The target is a bacterial BrnT family toxin.

Target sequence: MFPSEEFDWDAGNRNKNWDKHGVSDKEAEQVFTNIPLVTSKDVKHSTAEKRYKCLGQTQQGRLLFVSFTIRNNKIRVISARDQDKKERSMYGKEIKKTS

Starting nanobody, numbered sequentially along the chain: QVQLQESGGGLVQAGGSLRLSCAGSGRLSDLSLVAWFRQAPGKEREFVSSIRTSNDFTVYRDSVKGRFTIARDNAANAVYLQMNSLKPEDTAVYYCAAYSLRELENYWGQGTQVTVSS

Predicted structure:
């Protein structure tokens, strides 16, 4: 099975999105294997460590918002949840651009 | 801006094999992900396989596991999809896609047709 070498999971973030939002760590990872990703820098919350927000989807088509940072060349998921209505509208426009 | 170009599609009988190639106008190793998608007539585009360029981790759609292999060749600046044991259900236009975390951009190729006859 695939190890999570590209992802920075530890006790501080493992399973937290399942507990809060019903999003498994595996589902959050899948967002980064699917295209398109609508990504922006989180300028307001980027202090010493760059933070990003992205909209994407799982392999099964679940539409997610994921906030993350890059730590030691690994993706550290901060938050992962279902997209809200505005986010789904925005992401849907990007999907249609690629068709 | 990276431009992606697929090649290697064609007509093949069920049980046969094809290898698709994806070439880029820039270095594919500078991208975060390279992936293959496919779209059959009347269906939505669906994920097939992906490879992360930093460590070559691969992911496959369940229906292609064990039959398809994605691989990267940095010297050739290409990503390949080896498709074995092809089934009529694999008939689709196959698209190479990529994502760059550095540029925050998605890139898509134009697609290559794969047709599997029984």
């Amino acid at each position: 099975m695939f190890p999570s070498e590209e992802f920075d999971w530890d006790a501080g973030n493992r399973n937290k999105n399942w507990d809060k939002h019903g999003v498994s760590d595996k589902e959050a990872e899948q967002v980064f294997t699917n295209i398109p990703l609508v990504t922006s820098k989180d300028v307001k919350h980027s202090t010493a460590e760059k933070r990003y927000k992205c909209l994407g989807q799982t392999q099964q088509g679940r539409l997610l918002f994921v906030s993350f940072t890059i730590r030691n060349n690994k993706i550290r998921v901060i938050s992962a949840r279902d997209q809200d209505k505005k986010e789904r509208s925005m992401y849907g426009k990007e999907i249609k651009k690629t068709s | 801006q990276v431009q992606l170009q697929e090649s290697g599609g064609g007509l093949v009988q069920a049980g046969g094999s094809l290898r698709l190639s994806c070439a880029g106008s820039g270095r594919l190793s500078d991208l975060s992900l390279v992936a293959w998608f496919r779209q059959a007539p009347g269906k939505e585009r669906e994920f097939v396989s992906s490879i992360r360029t930093s460590n070559d981790f691969t992911v496959y759609r369940d229906s292609v596991k064990g039959r398809f292999t994605i691989a990267r060749d940095n010297a050739a600046n290409a990503v390949y999809l080896q498709m074995n044991s092809l089934k009529p259900e694999d008939t689709a236009v196959y698209y190479c896609a990529a994502y760059s975390l550095r540029e925050l951009e998605n890139y898509w190729g134009q697609g290559t047709q794969v047709t599997v006859s029984s």

Every structure and outcome here was computed, and none was measured.

## Variant 1: L101W

L101W, in the binder's CDR3, was predicted to strengthen binding and became the running best. With leucine, the nanobody had no reliable placement on the toxin. Tryptophan settled against the target's Phe2, Phe32, Leu37 and Phe68, a hydrophobic patch where its broad rings plausibly provided an anchor.

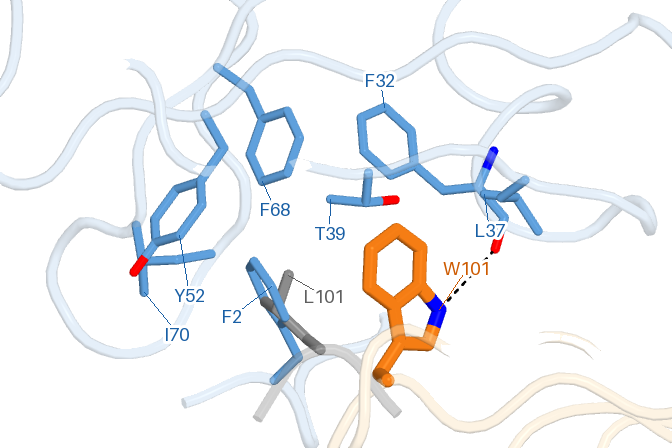
L101W near the target's Phe2, Phe32, Leu37 and Phe68, with the old side chain gray, the new one orange and target residues blue. The close-ups each come from a single predicted structure, whose polar contacts are dashed; the discussion ignores those that don't recur across predictions.

## Variant 2: L33P

L33P, in CDR1, was expected to enhance affinity greatly and was carried forward. Leucine had touched the target's Thr33, Asn34 and Ile35; proline kept Thr33 and Ile35. The binder's Ser32 gained a hydrogen bond to target Glu5, and binder Trp108 met target Ile35 as binder Tyr99 left it. Proline restricts the backbone, so it may have held the loop in a favorable shape.

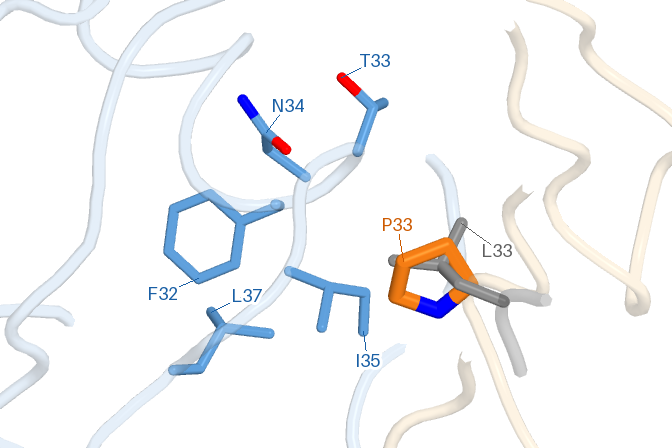
L33P beside the target's Thr33, Asn34 and Ile35.

## Variant 3: W101F

The W101F variant was predicted to bind more weakly, so tryptophan stayed. Phenylalanine retained the target's Phe2, Phe32 and Phe68 and added Ile75, but gave up Pro3, Leu37 and Thr39. Binder Arg52 also lost its hydrogen bond to the backbone of target Glu5. The smaller ring apparently covered the patch less well.

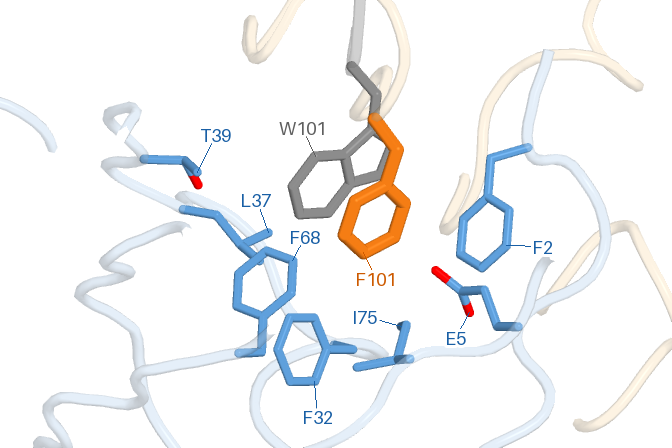
W101F among the target's Phe2, Phe32, Leu37, Phe68 and Ile75.

## Variant 4: A97W

A97W, at the base of CDR3, was predicted to be very harmful and was dropped. Alanine had rested against the target's Ile35, whereas tryptophan left the complex without a dependable arrangement. There was probably room for little more than a methyl group.

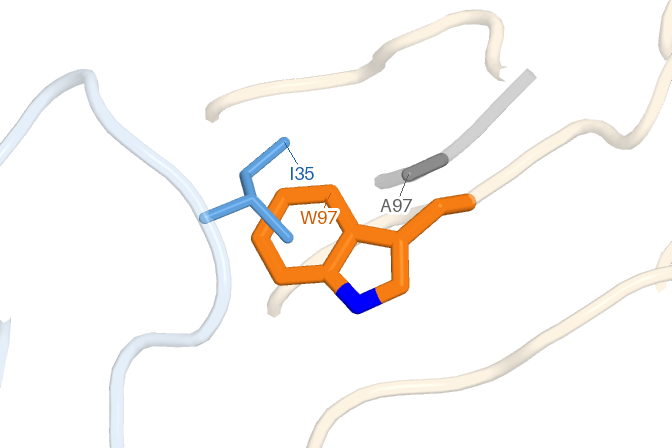
A97W next to the target's Ile35.

## Variant 5: A97F

A97F was expected to reduce affinity sharply, and alanine was kept. The fit against target Ile35 again gave way to an uncertain placement. Phenylalanine is smaller than tryptophan, but it too seemed more than this spot could hold.

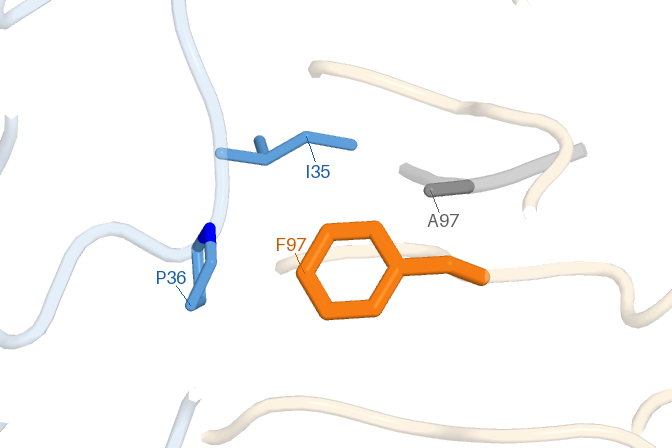
A97F near the target's Ile35 and Pro36.

## Variant 6: S50R

In CDR2, S50R was predicted to weaken binding greatly and was discarded. Like serine, arginine hydrogen-bonded to the backbone of target Thr33; it also leaned on that residue and bonded to target Asn34. However, binder Arg52 lost its bond to the target's Glu5 backbone, and binder Trp101 lost target Phe68. The long side chain may have won local contacts by disturbing the wider fit.

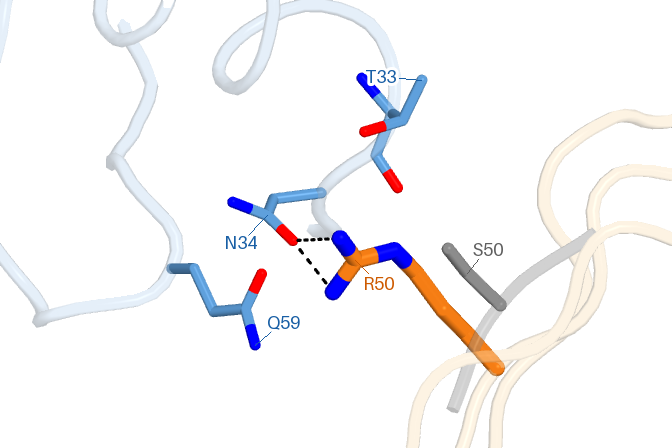
S50R with the target's Thr33, Asn34 and Gln59.

## Variant 7: Y99D

A large loss of affinity was predicted for Y99D, in CDR3, so tyrosine remained. It had lain against the target's Leu37 and hydrogen-bonded to Thr39. With aspartate, no convincing complex emerged. A short, charged side chain probably could neither cover the leucine nor reach the threonine.

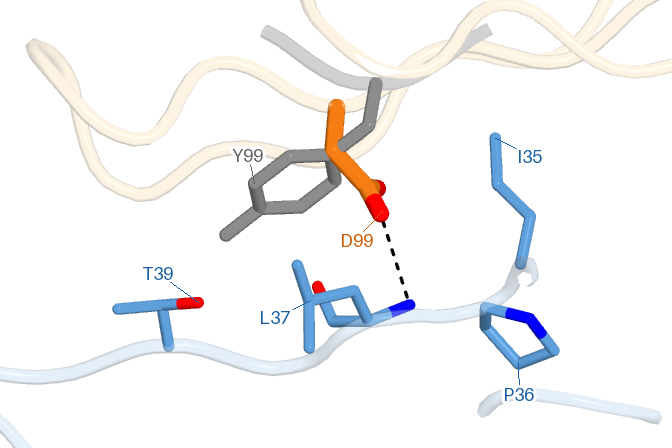
Y99D beside the target's Leu37 and Thr39.

## Variant 8: S50F

S50F was predicted to bind much more weakly and was set aside. Phenylalanine touched target Thr33 but could not make serine's hydrogen bond to its backbone. Since arginine had kept that bond and also fared badly, excess bulk was the likelier shared problem.

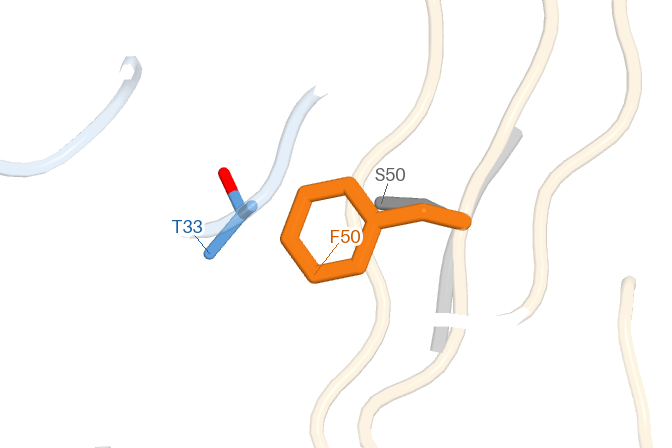
S50F against the target's Thr33.

## Variant 9: P33R

P33R was expected to lower affinity steeply, leaving proline in place. Arginine kept the target's Thr33 and Ile35, formed a salt bridge with Glu5 and bonded to the backbones of Phe32 and Asn34. Binder Tyr99 gained target Ile35, and binder Trp101 bonded to target Glu5. Meanwhile, the binder's Ser32, Arg52 and Ala97 lost their respective contacts with target Glu5, Thr33 and Ile35. The new polar bonds apparently could not replace the fit that proline supported.

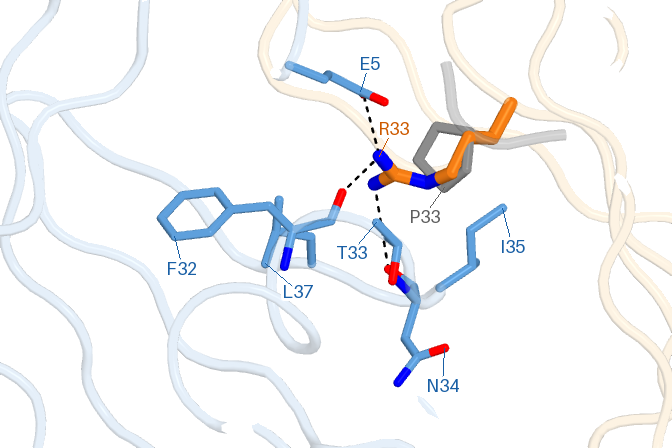
P33R among the target's Glu5, Phe32, Thr33, Asn34 and Ile35.

## Variant 10: N106S

N106S, in CDR3, was predicted to be very harmful and was not kept. Asparagine had nestled against the target's Pro36 while hydrogen-bonding to Glu94 and the Leu37 backbone. With serine, the binder's placement became unreliable, perhaps because a short hydroxyl side chain could not bridge those partners as the amide had.

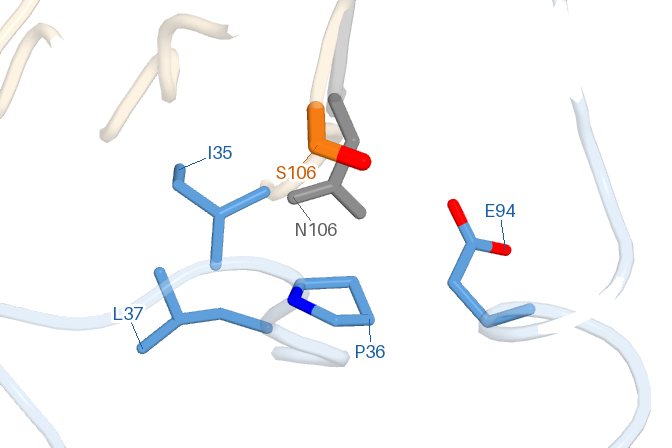
N106S, laid onto the earlier design's pose, near the target's Pro36, Leu37 and Glu94.

## Variant 11: N106V

N106V was predicted to weaken binding severely, so asparagine stayed. Valine, whose side chain cannot hydrogen-bond, traded asparagine's partners for target Ile35, and the nanobody shifted. The binder's Ala35 and Trp108 picked up target Ile35 and Ile95, respectively, but binder Arg52 lost target Glu5 and Thr33, and binder Tyr99 lost its bond to target Thr39. Asparagine's bonds may have kept the interface aligned.

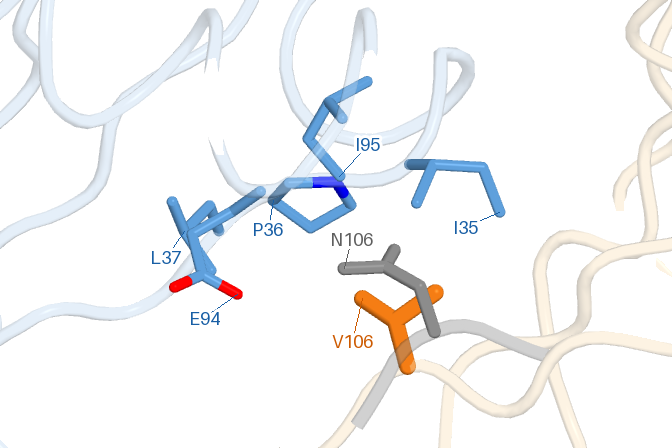
N106V with the target's Ile35, Pro36, Leu37 and Glu94.

## Variant 12: L104F

L104F, in CDR3, was predicted to tighten binding and became the running best. Leucine had reached only the target's Thr39, while phenylalanine extended to Ser40 and Tyr52 as well. Binder Asn55 also gained a hydrogen bond to the target's Glu5 backbone. The flat ring seemed to cover these strand residues more fully.

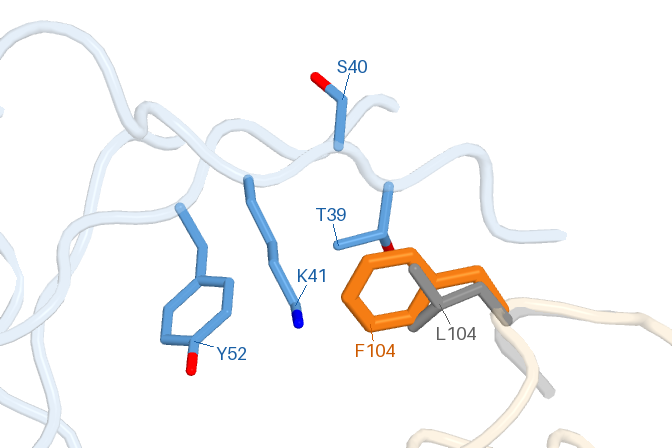
L104F against the target's Thr39, Ser40 and Tyr52.

## Variant 13: F57R

F57R, in CDR2, was expected to reduce affinity and was dropped. Phenylalanine had lain against target Thr33, but arginine found no lasting partner on the toxin. A flexible, charged chain was probably a poorer cover for the threonine than a ring.

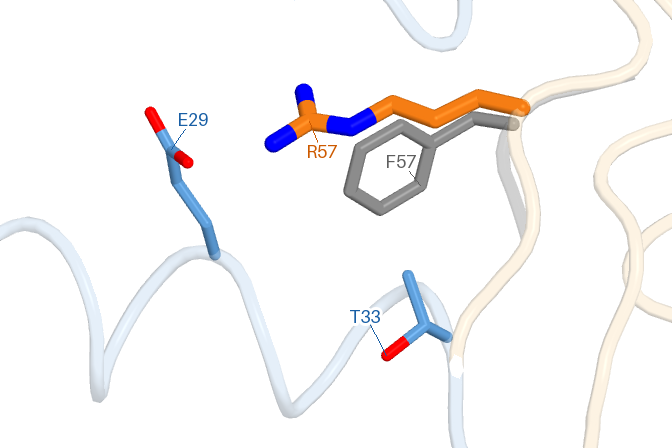
F57R near the target's Glu29 and Thr33.

## Variant 14: F57Y

F57Y was predicted to be harmless, leaving binding about the same, and the running best kept phenylalanine. Tyrosine preserved the contact with target Thr33 and added no other. This suggested that the ring mattered and the hydroxyl was merely tolerated.

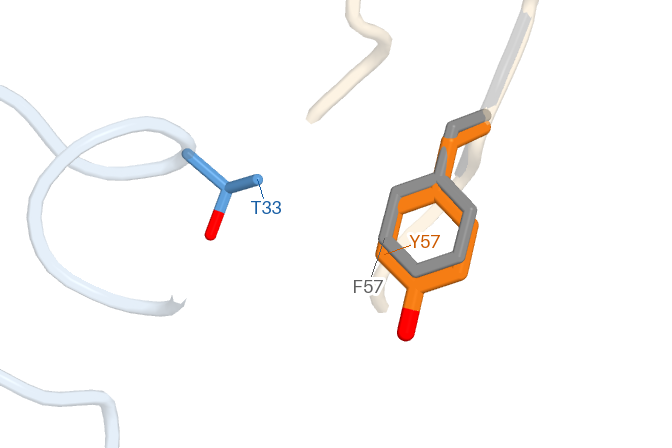
F57Y beside the target's Thr33.

## Variant 15: P33L

P33L, restoring the original residue, was predicted to bind far more weakly, so proline was retained. Leucine kept the target's Thr33 and Ile35 but lost Phe32, which proline touched in the running best. In CDR2, binder Arg52 lost target Thr33, and the binder's Ser54 and Asn55 lost contacts with target Glu5. Proline again appeared to support the fit beyond its own position.

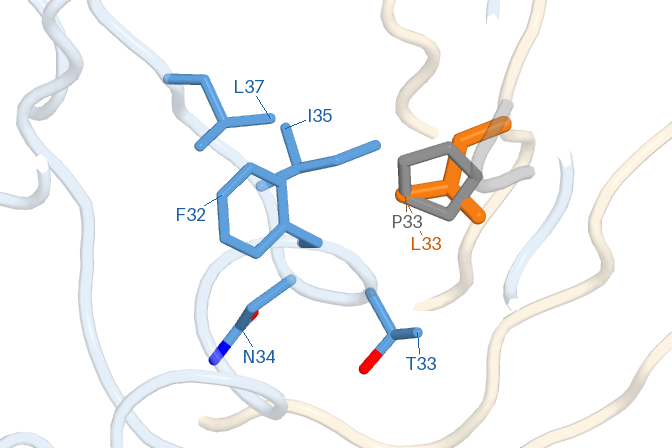
P33L with the target's Phe32, Thr33 and Ile35.

## Variant 16: F104R

Weaker binding was predicted for F104R, and phenylalanine stayed. Its ring had covered the target's Thr39, Ser40 and Tyr52, whereas arginine only grazed Thr39, Ser40 and Lys41. Binder Tyr99 moved against target Thr39, but binder Trp101 lost target Leu37. Looser packing, and perhaps a positive charge near the lysine, could explain the decline.

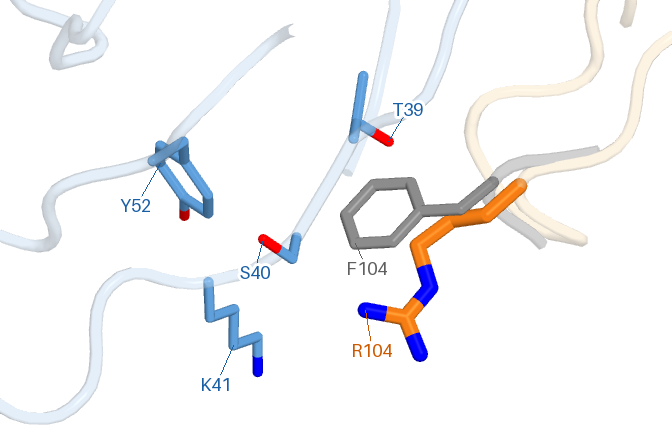
F104R near the target's Thr39, Ser40, Lys41 and Tyr52.

## Variant 17: R102Y

R102Y, in CDR3, was expected to leave affinity essentially unchanged and was not adopted. Both side chains merely brushed the target's Phe2. An aromatic ring apparently offered little at a position so loosely engaged.

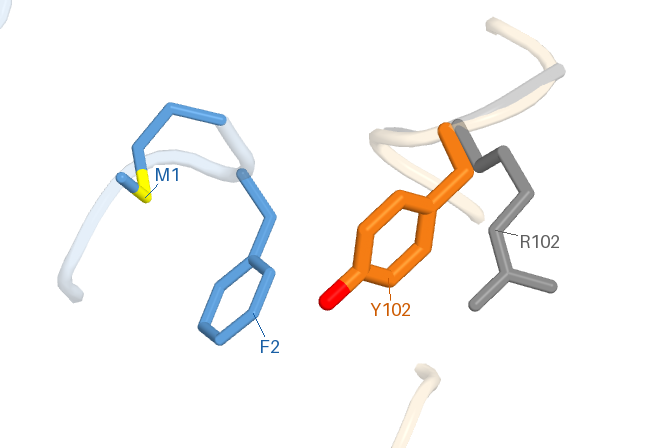
R102Y near the target's Met1 and Phe2.

## Variant 18: N106K

N106K was predicted to weaken binding greatly and was discarded. Lysine might in principle have paired with target Glu94, but asparagine's contacts there and at Pro36 and Leu37 gave way to no credible binding arrangement. Together with serine and valine, this suggested a need for both asparagine's size and its amide.

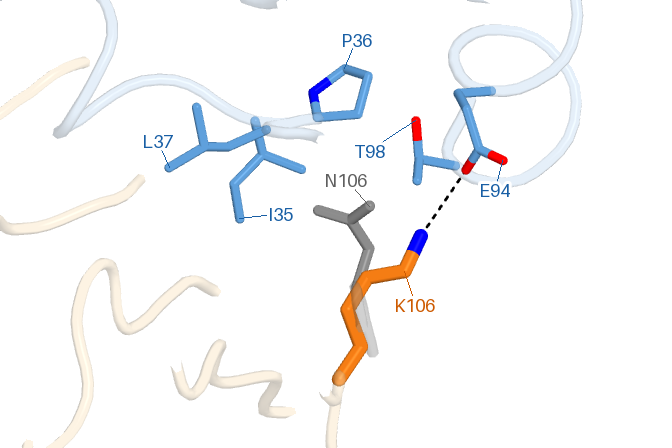
N106K beside the target's Pro36, Leu37 and Glu94.

## The design and its target

The best design overall carried L101W, L33P and L104F. It had a confidently modelled interface and was predicted to bind far more tightly than the starting nanobody.

Final sequence: QVQLQESGGGLVQAGGSLRLSCAGSGRLSDLSPVAWFRQAPGKEREFVSSIRTSNDFTVYRDSVKGRFTIARDNAANAVYLQMNSLKPEDTAVYYCAAYSWREFENYWGQGTQVTVSS

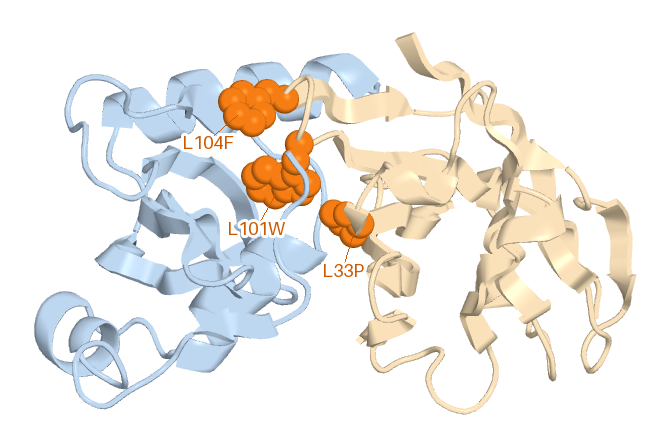
The whole final complex, with the target pale blue, the binder pale orange and the side chains that differ from the start as orange spheres.

The predictions favored aromatic side chains in CDR3: Trp101 on the target's hydrophobic patch around Phe32, Leu37 and Phe68, Phe104 across target Thr39, Ser40 and Tyr52, and Tyr99 linking target Leu37 and Thr39. Binder position 106 called for asparagine, bonded to target Glu94 and the Leu37 backbone.

Around the target's Thr33 to Ile35 loop, they favored compact binder residues, namely Pro33, Ser50 and Ala97, with either phenylalanine or tyrosine at 57. The binder's Arg52, Ser54 and Asn55 supplied hydrogen bonds to target Ser4 and Glu5, while framework Phe37, Arg45, Phe47 and Trp108 extended the interface, though none of these was varied.

The predictions argued against bulk at binder positions 50 and 97, giving up Pro33 or Asn106, a smaller side chain at 101, and the charged replacements tried at 57, 99 and 104. Added hydrogen bonds or a salt bridge did not improve predicted binding when the surrounding fit suffered.